The starting design is a helical minibinder of 69 residues, set against an arsenate reductase from unclassified Gammaproteobacteria. The target sequence may represent one domain of the protein.

Target: MKSIVIYHNPKCSKSRKALEYIKNKNITPKIKLYLEEEITVKEIKNLLKILSIKPIDLIRQHEEEFESYRNKELSDEEIFTLLIKYPKLIERPIIVSDNKAILGRPPEKVLDII

Starting design: SEELRRRLDELIRRLREKFGEEAERYLEEIEEDMYEYLDELNIELAEEAFERYKGNVKKVFRELYDIFQ

Predicted starting complex, target first:
Amino acid sequence: MKSIVIYHNPKCSKSRKALEYIKNKNITPKIKLYLEEEITVKEIKNLLKILSIKPIDLIRQHEEEFESYRNKELSDEEIFTLLIKYPKLIERPIIVSDNKAILGRPPEKVLDII
Amino acid sequence: SEELRRRLDELIRRLREKFGEEAERYLEEIEEDMYEYLDELNIELAEEAFERYKGNVKKVFRELYDIFQ
Repeated sequence: MKSIVIYHNPKCSKSRKALEYIKNKNITPKIKLYLEEEITVKEIKNLLKILSIKPIDLIRQHEEEFESYRNKELSDEEIFTLLIKYPKLIERPIIVSDNKAILGRPPEKVLDII
Repeated sequence: SEELRRRLDELIRRLREKFGEEAERYLEEIEEDMYEYLDELNIELAEEAFERYKGNVKKVFRELYDIFQ
């Protein structure tokens, strides 16, 4: 039995589609509503490690909250601070299966780890 | 569904009519995803965003981006 977590935004169509794929495989995932629930720097660092991406690649750079930081060179710690301060900057969905993770973009990628 | 697609077609037509070329610049980025990931909730949210913010093209498309991207 696999342990599946989805970092979910119900407003986002791609996030809903990824969740649909998980449920269609008869899996009941743990749903982390990261916009409403606390997320810590430790959790962000772990996600980045298992996603194997740079911190900047987890930021939704088109968001208004990131506008003043575009074209600036940000340290990893500055990026962690931004993601905690503005959770809507976190790219979604994130699907975690044991010690593996992917960004569900396109949402069909979730099928690769579930 | 055919009905959801018809509603999206109508919304896109209204966006083009209201905002002209400015709408085309935004639609170039998101239109494909709007059709690909269309469902009942996101068309409802999109229609509501247009009606609520239709005086402000940037605000309307920021909401659409949040829904479909």

The binder faces a largely basic surface. From its helix 2, Asp33 pairs with target Lys14, and Tyr37 rests against target Lys14 and Pro107. Binder Asp39 and Leu41 meet target Arg16. On binder helix 4, Arg62 pairs with target Glu64, while Glu63 and Asp66 engage target Lys11. Binder Ile67 and Gln69 add hydrogen bonds involving the backbone. All structures and outcomes here are computed, with each effect reflecting a model's assessment of the predicted interface and not a measurement.

The first trial edits the binder with Arg62Asp, and predicted affinity falls. Arginine lies against target Glu64 and forms a salt bridge with it, whereas aspartate makes no lasting contact. Binder Asp66 also stops packing against target Lys11, although Tyr37 gains contact with target Ser13. A negative charge probably sits poorly so near Glu64. The starting sequence remains the working design, the best so far and the basis for the next edit.

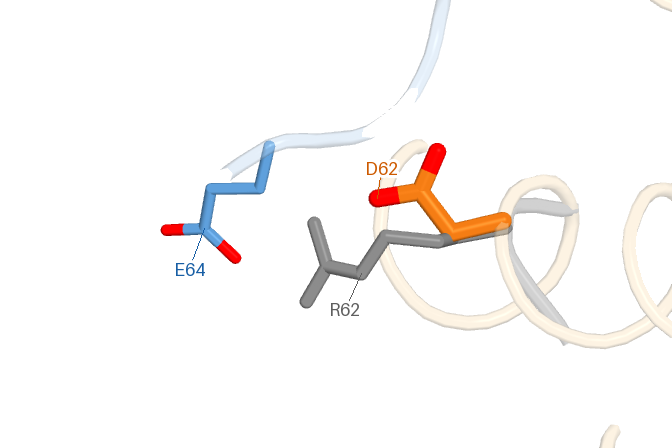
Arg62Asp beside target Glu64, with the old side chain in gray, the new one in orange and target residues in blue. Dashes in these pictures mark polar contacts in a single prediction; the text counts only contacts that most of the models share.

Phe50Tyr leaves computed binding essentially unchanged. Neither ring at this helix 3 position holds a contact with the target, so the added hydroxyl has no evident partner there. The edit is not kept.

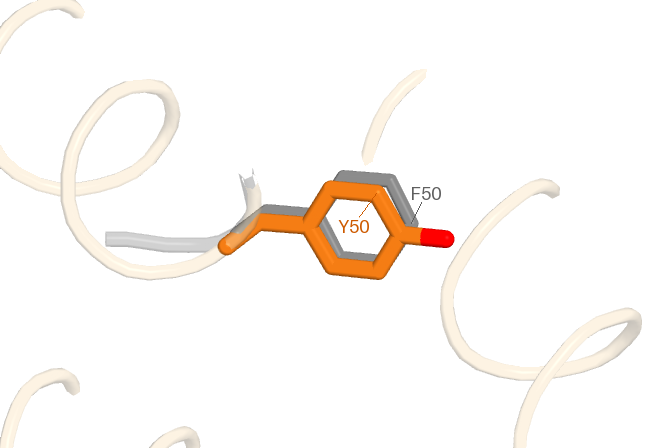
Phe50Tyr, with no target residue near enough to be drawn.

With Arg62Asn, the binder ranks about level with the working design, which stands. Asparagine gives up the salt bridge and only grazes target His62 and Glu64. Since this neutral residue is tolerated, aspartate's penalty probably owes more to its charge than to the loss of arginine.

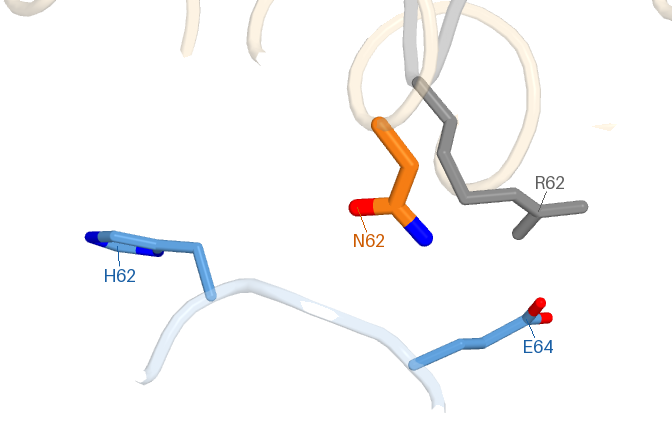
Arg62Asn with target His62 and Glu64.

Asp66Gln also has little effect on predicted affinity and is set aside. Aspartate forms salt bridges with target Lys11 and Arg92, but lies close to the like charge of target Glu63. Glutamine loses those bridges, hydrogen-bonds to that glutamate and preserves the backbone hydrogen bond to Arg92. The lost attraction and relieved repulsion may roughly cancel.

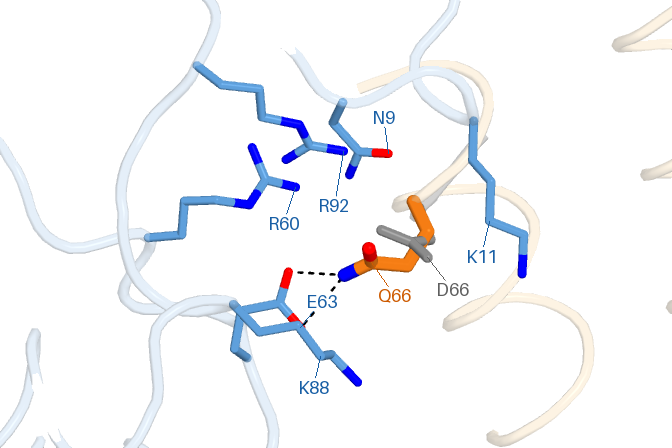
Asp66Gln among target Asn9, Lys11, Arg60, Glu63, Lys88 and Arg92.

Ile67Glu/Gln69Met is predicted to impair binding severely, and the model cannot place the variant reliably. In the working design, Ile67 packs against target Lys11 and makes main-chain hydrogen bonds with target Ser13, while terminal Gln69 has backbone hydrogen bonds to target Arg60 and Arg105. Putting a charge in place of a packed hydrophobic group could unsettle this region, but the two edits cannot be judged separately.

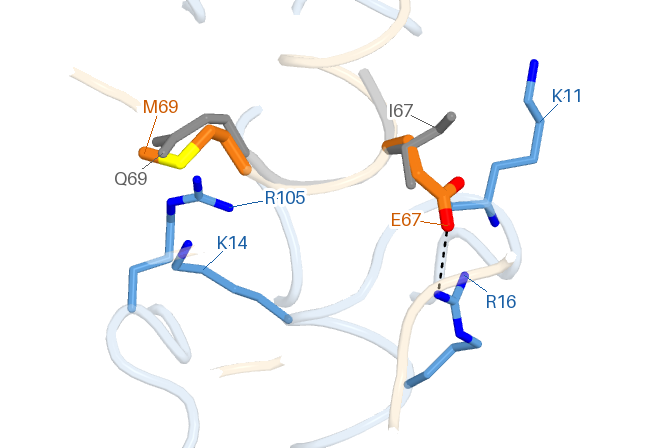
Ile67Glu/Gln69Met with target Lys11, Lys14, Arg16 and Arg105.

Asp39Trp/Tyr65Lys gives a much poorer predicted binder, again without a dependable pose. One edit removes the loop's salt bridge to target Arg16. The other replaces a ring resting on target His62 with a positive charge near a basic surface. Either or both could be responsible, and neither is retained.

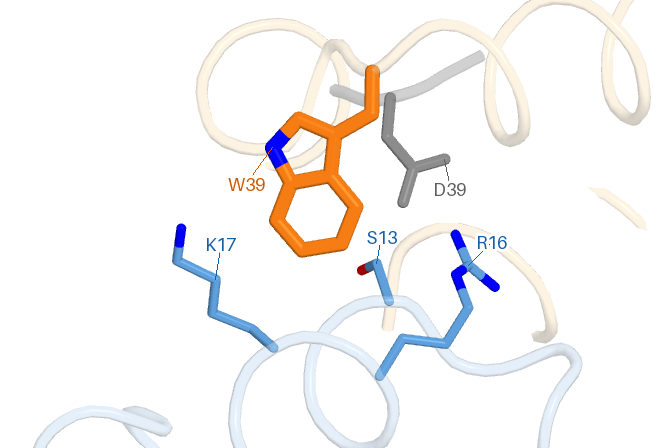
Asp39Trp near target Ser13, Arg16 and Lys17.

Under Arg62Lys/Gln69Ser, computed binding holds steady, and the pair is not adopted. Lysine merely brushes target Glu64, again suggesting that the salt bridge is dispensable. Serine keeps a backbone hydrogen bond to target Arg60, adds one to Arg92 and still hydrogen-bonds to Arg105, so a small polar residue appears adequate at the terminus.

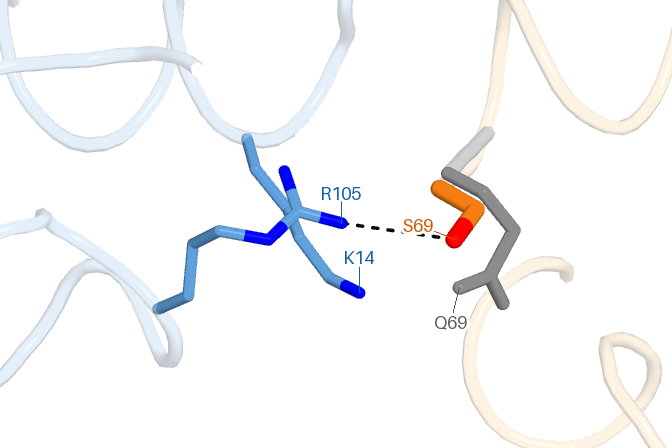
Gln69Ser with target Lys14 and Arg105.

Glu63Tyr/Asp66Thr ranks far worse than the working design and yields no trustworthy placement. It removes both helix 4 carboxylates that pair with target Lys11. The earlier tolerance of glutamine at binder position 66 casts suspicion on position 63, although threonine, which is branched and less suited to helices, may contribute.

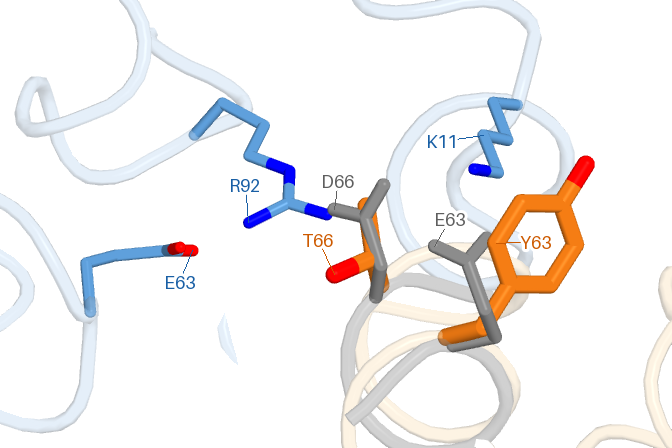
Glu63Tyr/Asp66Thr laid onto the earlier design's pose, with target Lys11, Glu63 and Arg92.

The next trial makes the single edit Glu63Lys, and predicted affinity falls sharply. The binder's salt bridge to target Lys11 gives way to a potential meeting of positive charges, and no reliable pose emerges. Together with the preceding trial, this suggests that an acid is valuable here, so glutamate stays.

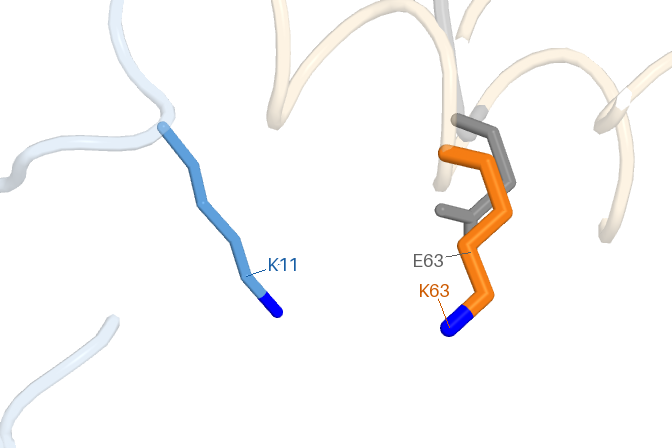
Glu63Lys beside target Lys11.

With Glu28Arg/Tyr65Phe, computed binding goes up. Position 28, on helix 2, has no persistent target contact before or after. At position 65, tyrosine's packing against target His62 is replaced by phenylalanine's glancing contact with target Arg60 and Arg92. These contacts do not explain the gain, and neither edit can be credited alone. Both enter the working design.

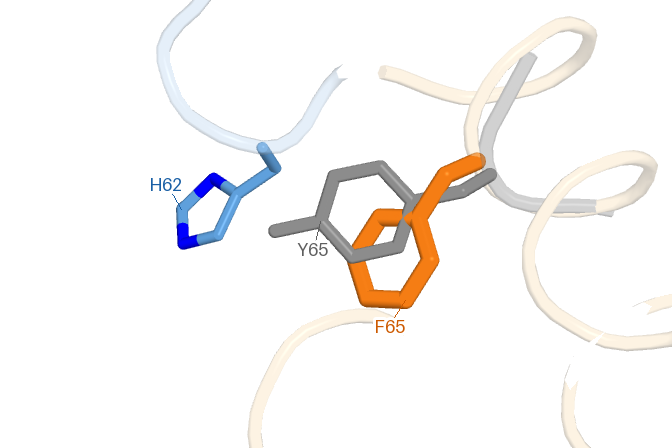
Tyr65Phe near target His62.

Asn42Ala makes a much better predicted binder. In the working design, this helix 3 asparagine hydrogen-bonds to target Ser13. Alanine only skims target Ser13 and Arg16, while binder Tyr37 gains a backbone hydrogen bond to Ser13. A small, helix-favoring residue may let the surfaces settle together more comfortably, outweighing the bond it gives up. Ala42 is carried forward.

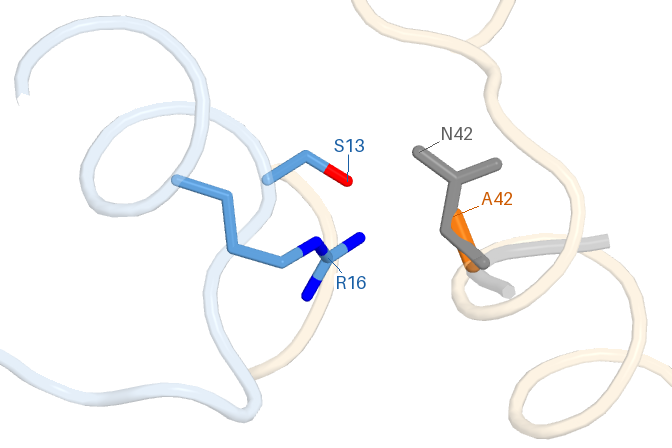
Asn42Ala with target Ser13 and Arg16.

Tyr37Trp/Gln69Arg ranks about the same as the new working design. Tryptophan still packs on target Lys14 and Pro107 and reaches Pro106, but loses tyrosine's contact with Lys17 and its hydrogen bond to Glu108. Arginine preserves the terminal backbone hydrogen bonds. Elsewhere, binder Lys58 gains a salt bridge to target Glu64, while binder Arg62 loses one to target Glu67. The exchanges seem to balance, and the pair is not kept.

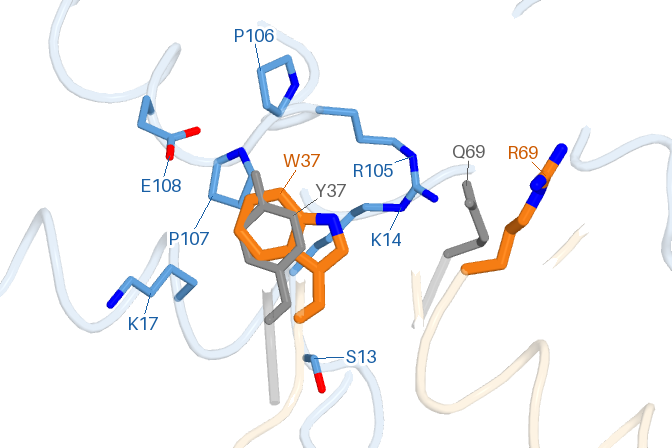
Tyr37Trp/Gln69Arg with target Ser13, Lys14, Lys17, Arg105, Pro106, Pro107 and Glu108.

Leu41Phe produces no clear shift in predicted affinity. Both side chains lie against target Arg16, whose long stem can accommodate a nonpolar neighbor. The larger ring apparently adds nothing, and leucine remains.

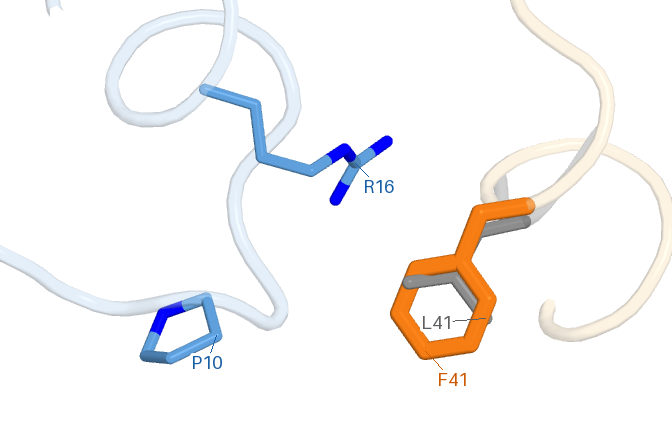
Leu41Phe near target Pro10 and Arg16.

For Lys58Arg, computed binding is likewise unchanged. Either residue forms a salt bridge from helix 4 to target Glu67, so the shape of the positive group seems to matter little. The working design keeps lysine.

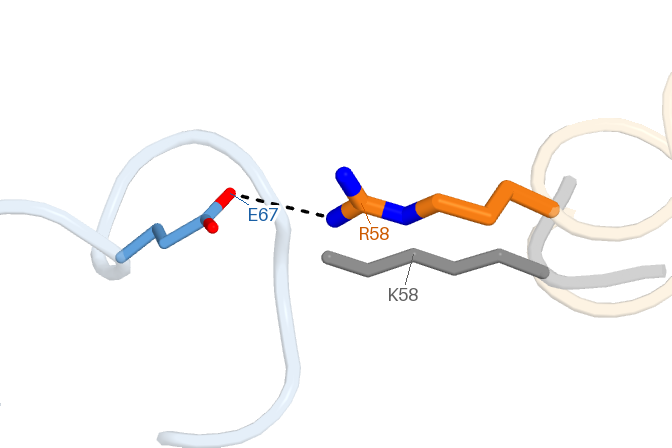
Lys58Arg beside target Glu67.

Gln69His ranks alongside the working design and does not replace it. The backbone hydrogen bonds to target Arg60 and Arg105 persist, as might be expected if they depend little on the side chain. Binder Arg62 loses its salt bridge to target Glu67 without evident cost.

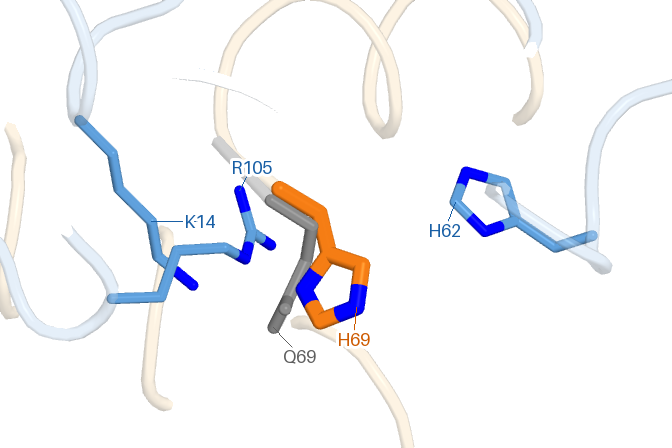
Gln69His with target Lys14, His62 and Arg105.

Ala42Pro is predicted to impair binding greatly. Alanine's light contact with target Ser13 and Arg16 gives way to a complex that cannot be modelled with confidence. Proline lacks a backbone amide hydrogen and restricts the chain, so it may distort the early part of helix 3. Alanine is retained.

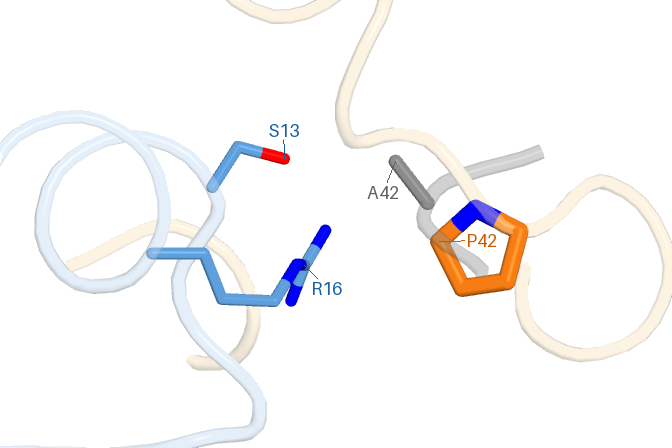
Ala42Pro laid onto the earlier design's pose, with target Ser13 and Arg16.

The best design overall is therefore Glu28Arg/Asn42Ala/Tyr65Phe, which ranks far better than the start and has a confidently predicted interface.

Final design: SEELRRRLDELIRRLREKFGEEAERYLREIEEDMYEYLDELAIELAEEAFERYKGNVKKVFRELFDIFQ

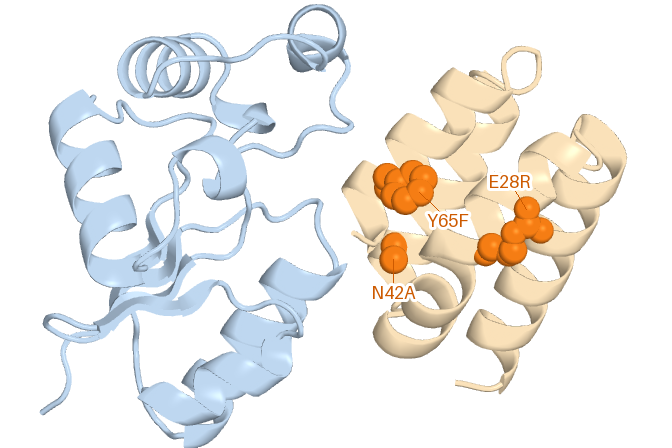
The final complex, with the target in pale blue, the binder in pale orange and the side chains that differ from the start as orange spheres.

Against this target, the predictions favor acidic groups facing its basic residues, with nonpolar packing alongside. The clearest case is binder Glu63 opposite target Lys11. Binder Asp33 and Asp39 pair with target Lys14 and Arg16, and Leu45 packs on target Lys11, though none is tested alone. Near target Ser13, the predictions favor a small, helix-compatible alanine at binder position 42, along with the backbone hydrogen bonds of Tyr37 and Ile67.

Other binder positions allow more choice. Position 37 appears to accept either tyrosine or tryptophan, 41 leucine or phenylalanine, 58 lysine or arginine, and 66 aspartate or glutamine. Position 62 tolerates a positive or neutral polar residue, and 69 takes several polar side chains while keeping its backbone bonds. Arg28 and Phe65 are supported only as a pair. The predictions argue against lysine at 63, aspartate at 62 and proline at 42, and against the combinations Ile67Glu/Gln69Met, Asp39Trp/Tyr65Lys and Glu63Tyr/Asp66Thr.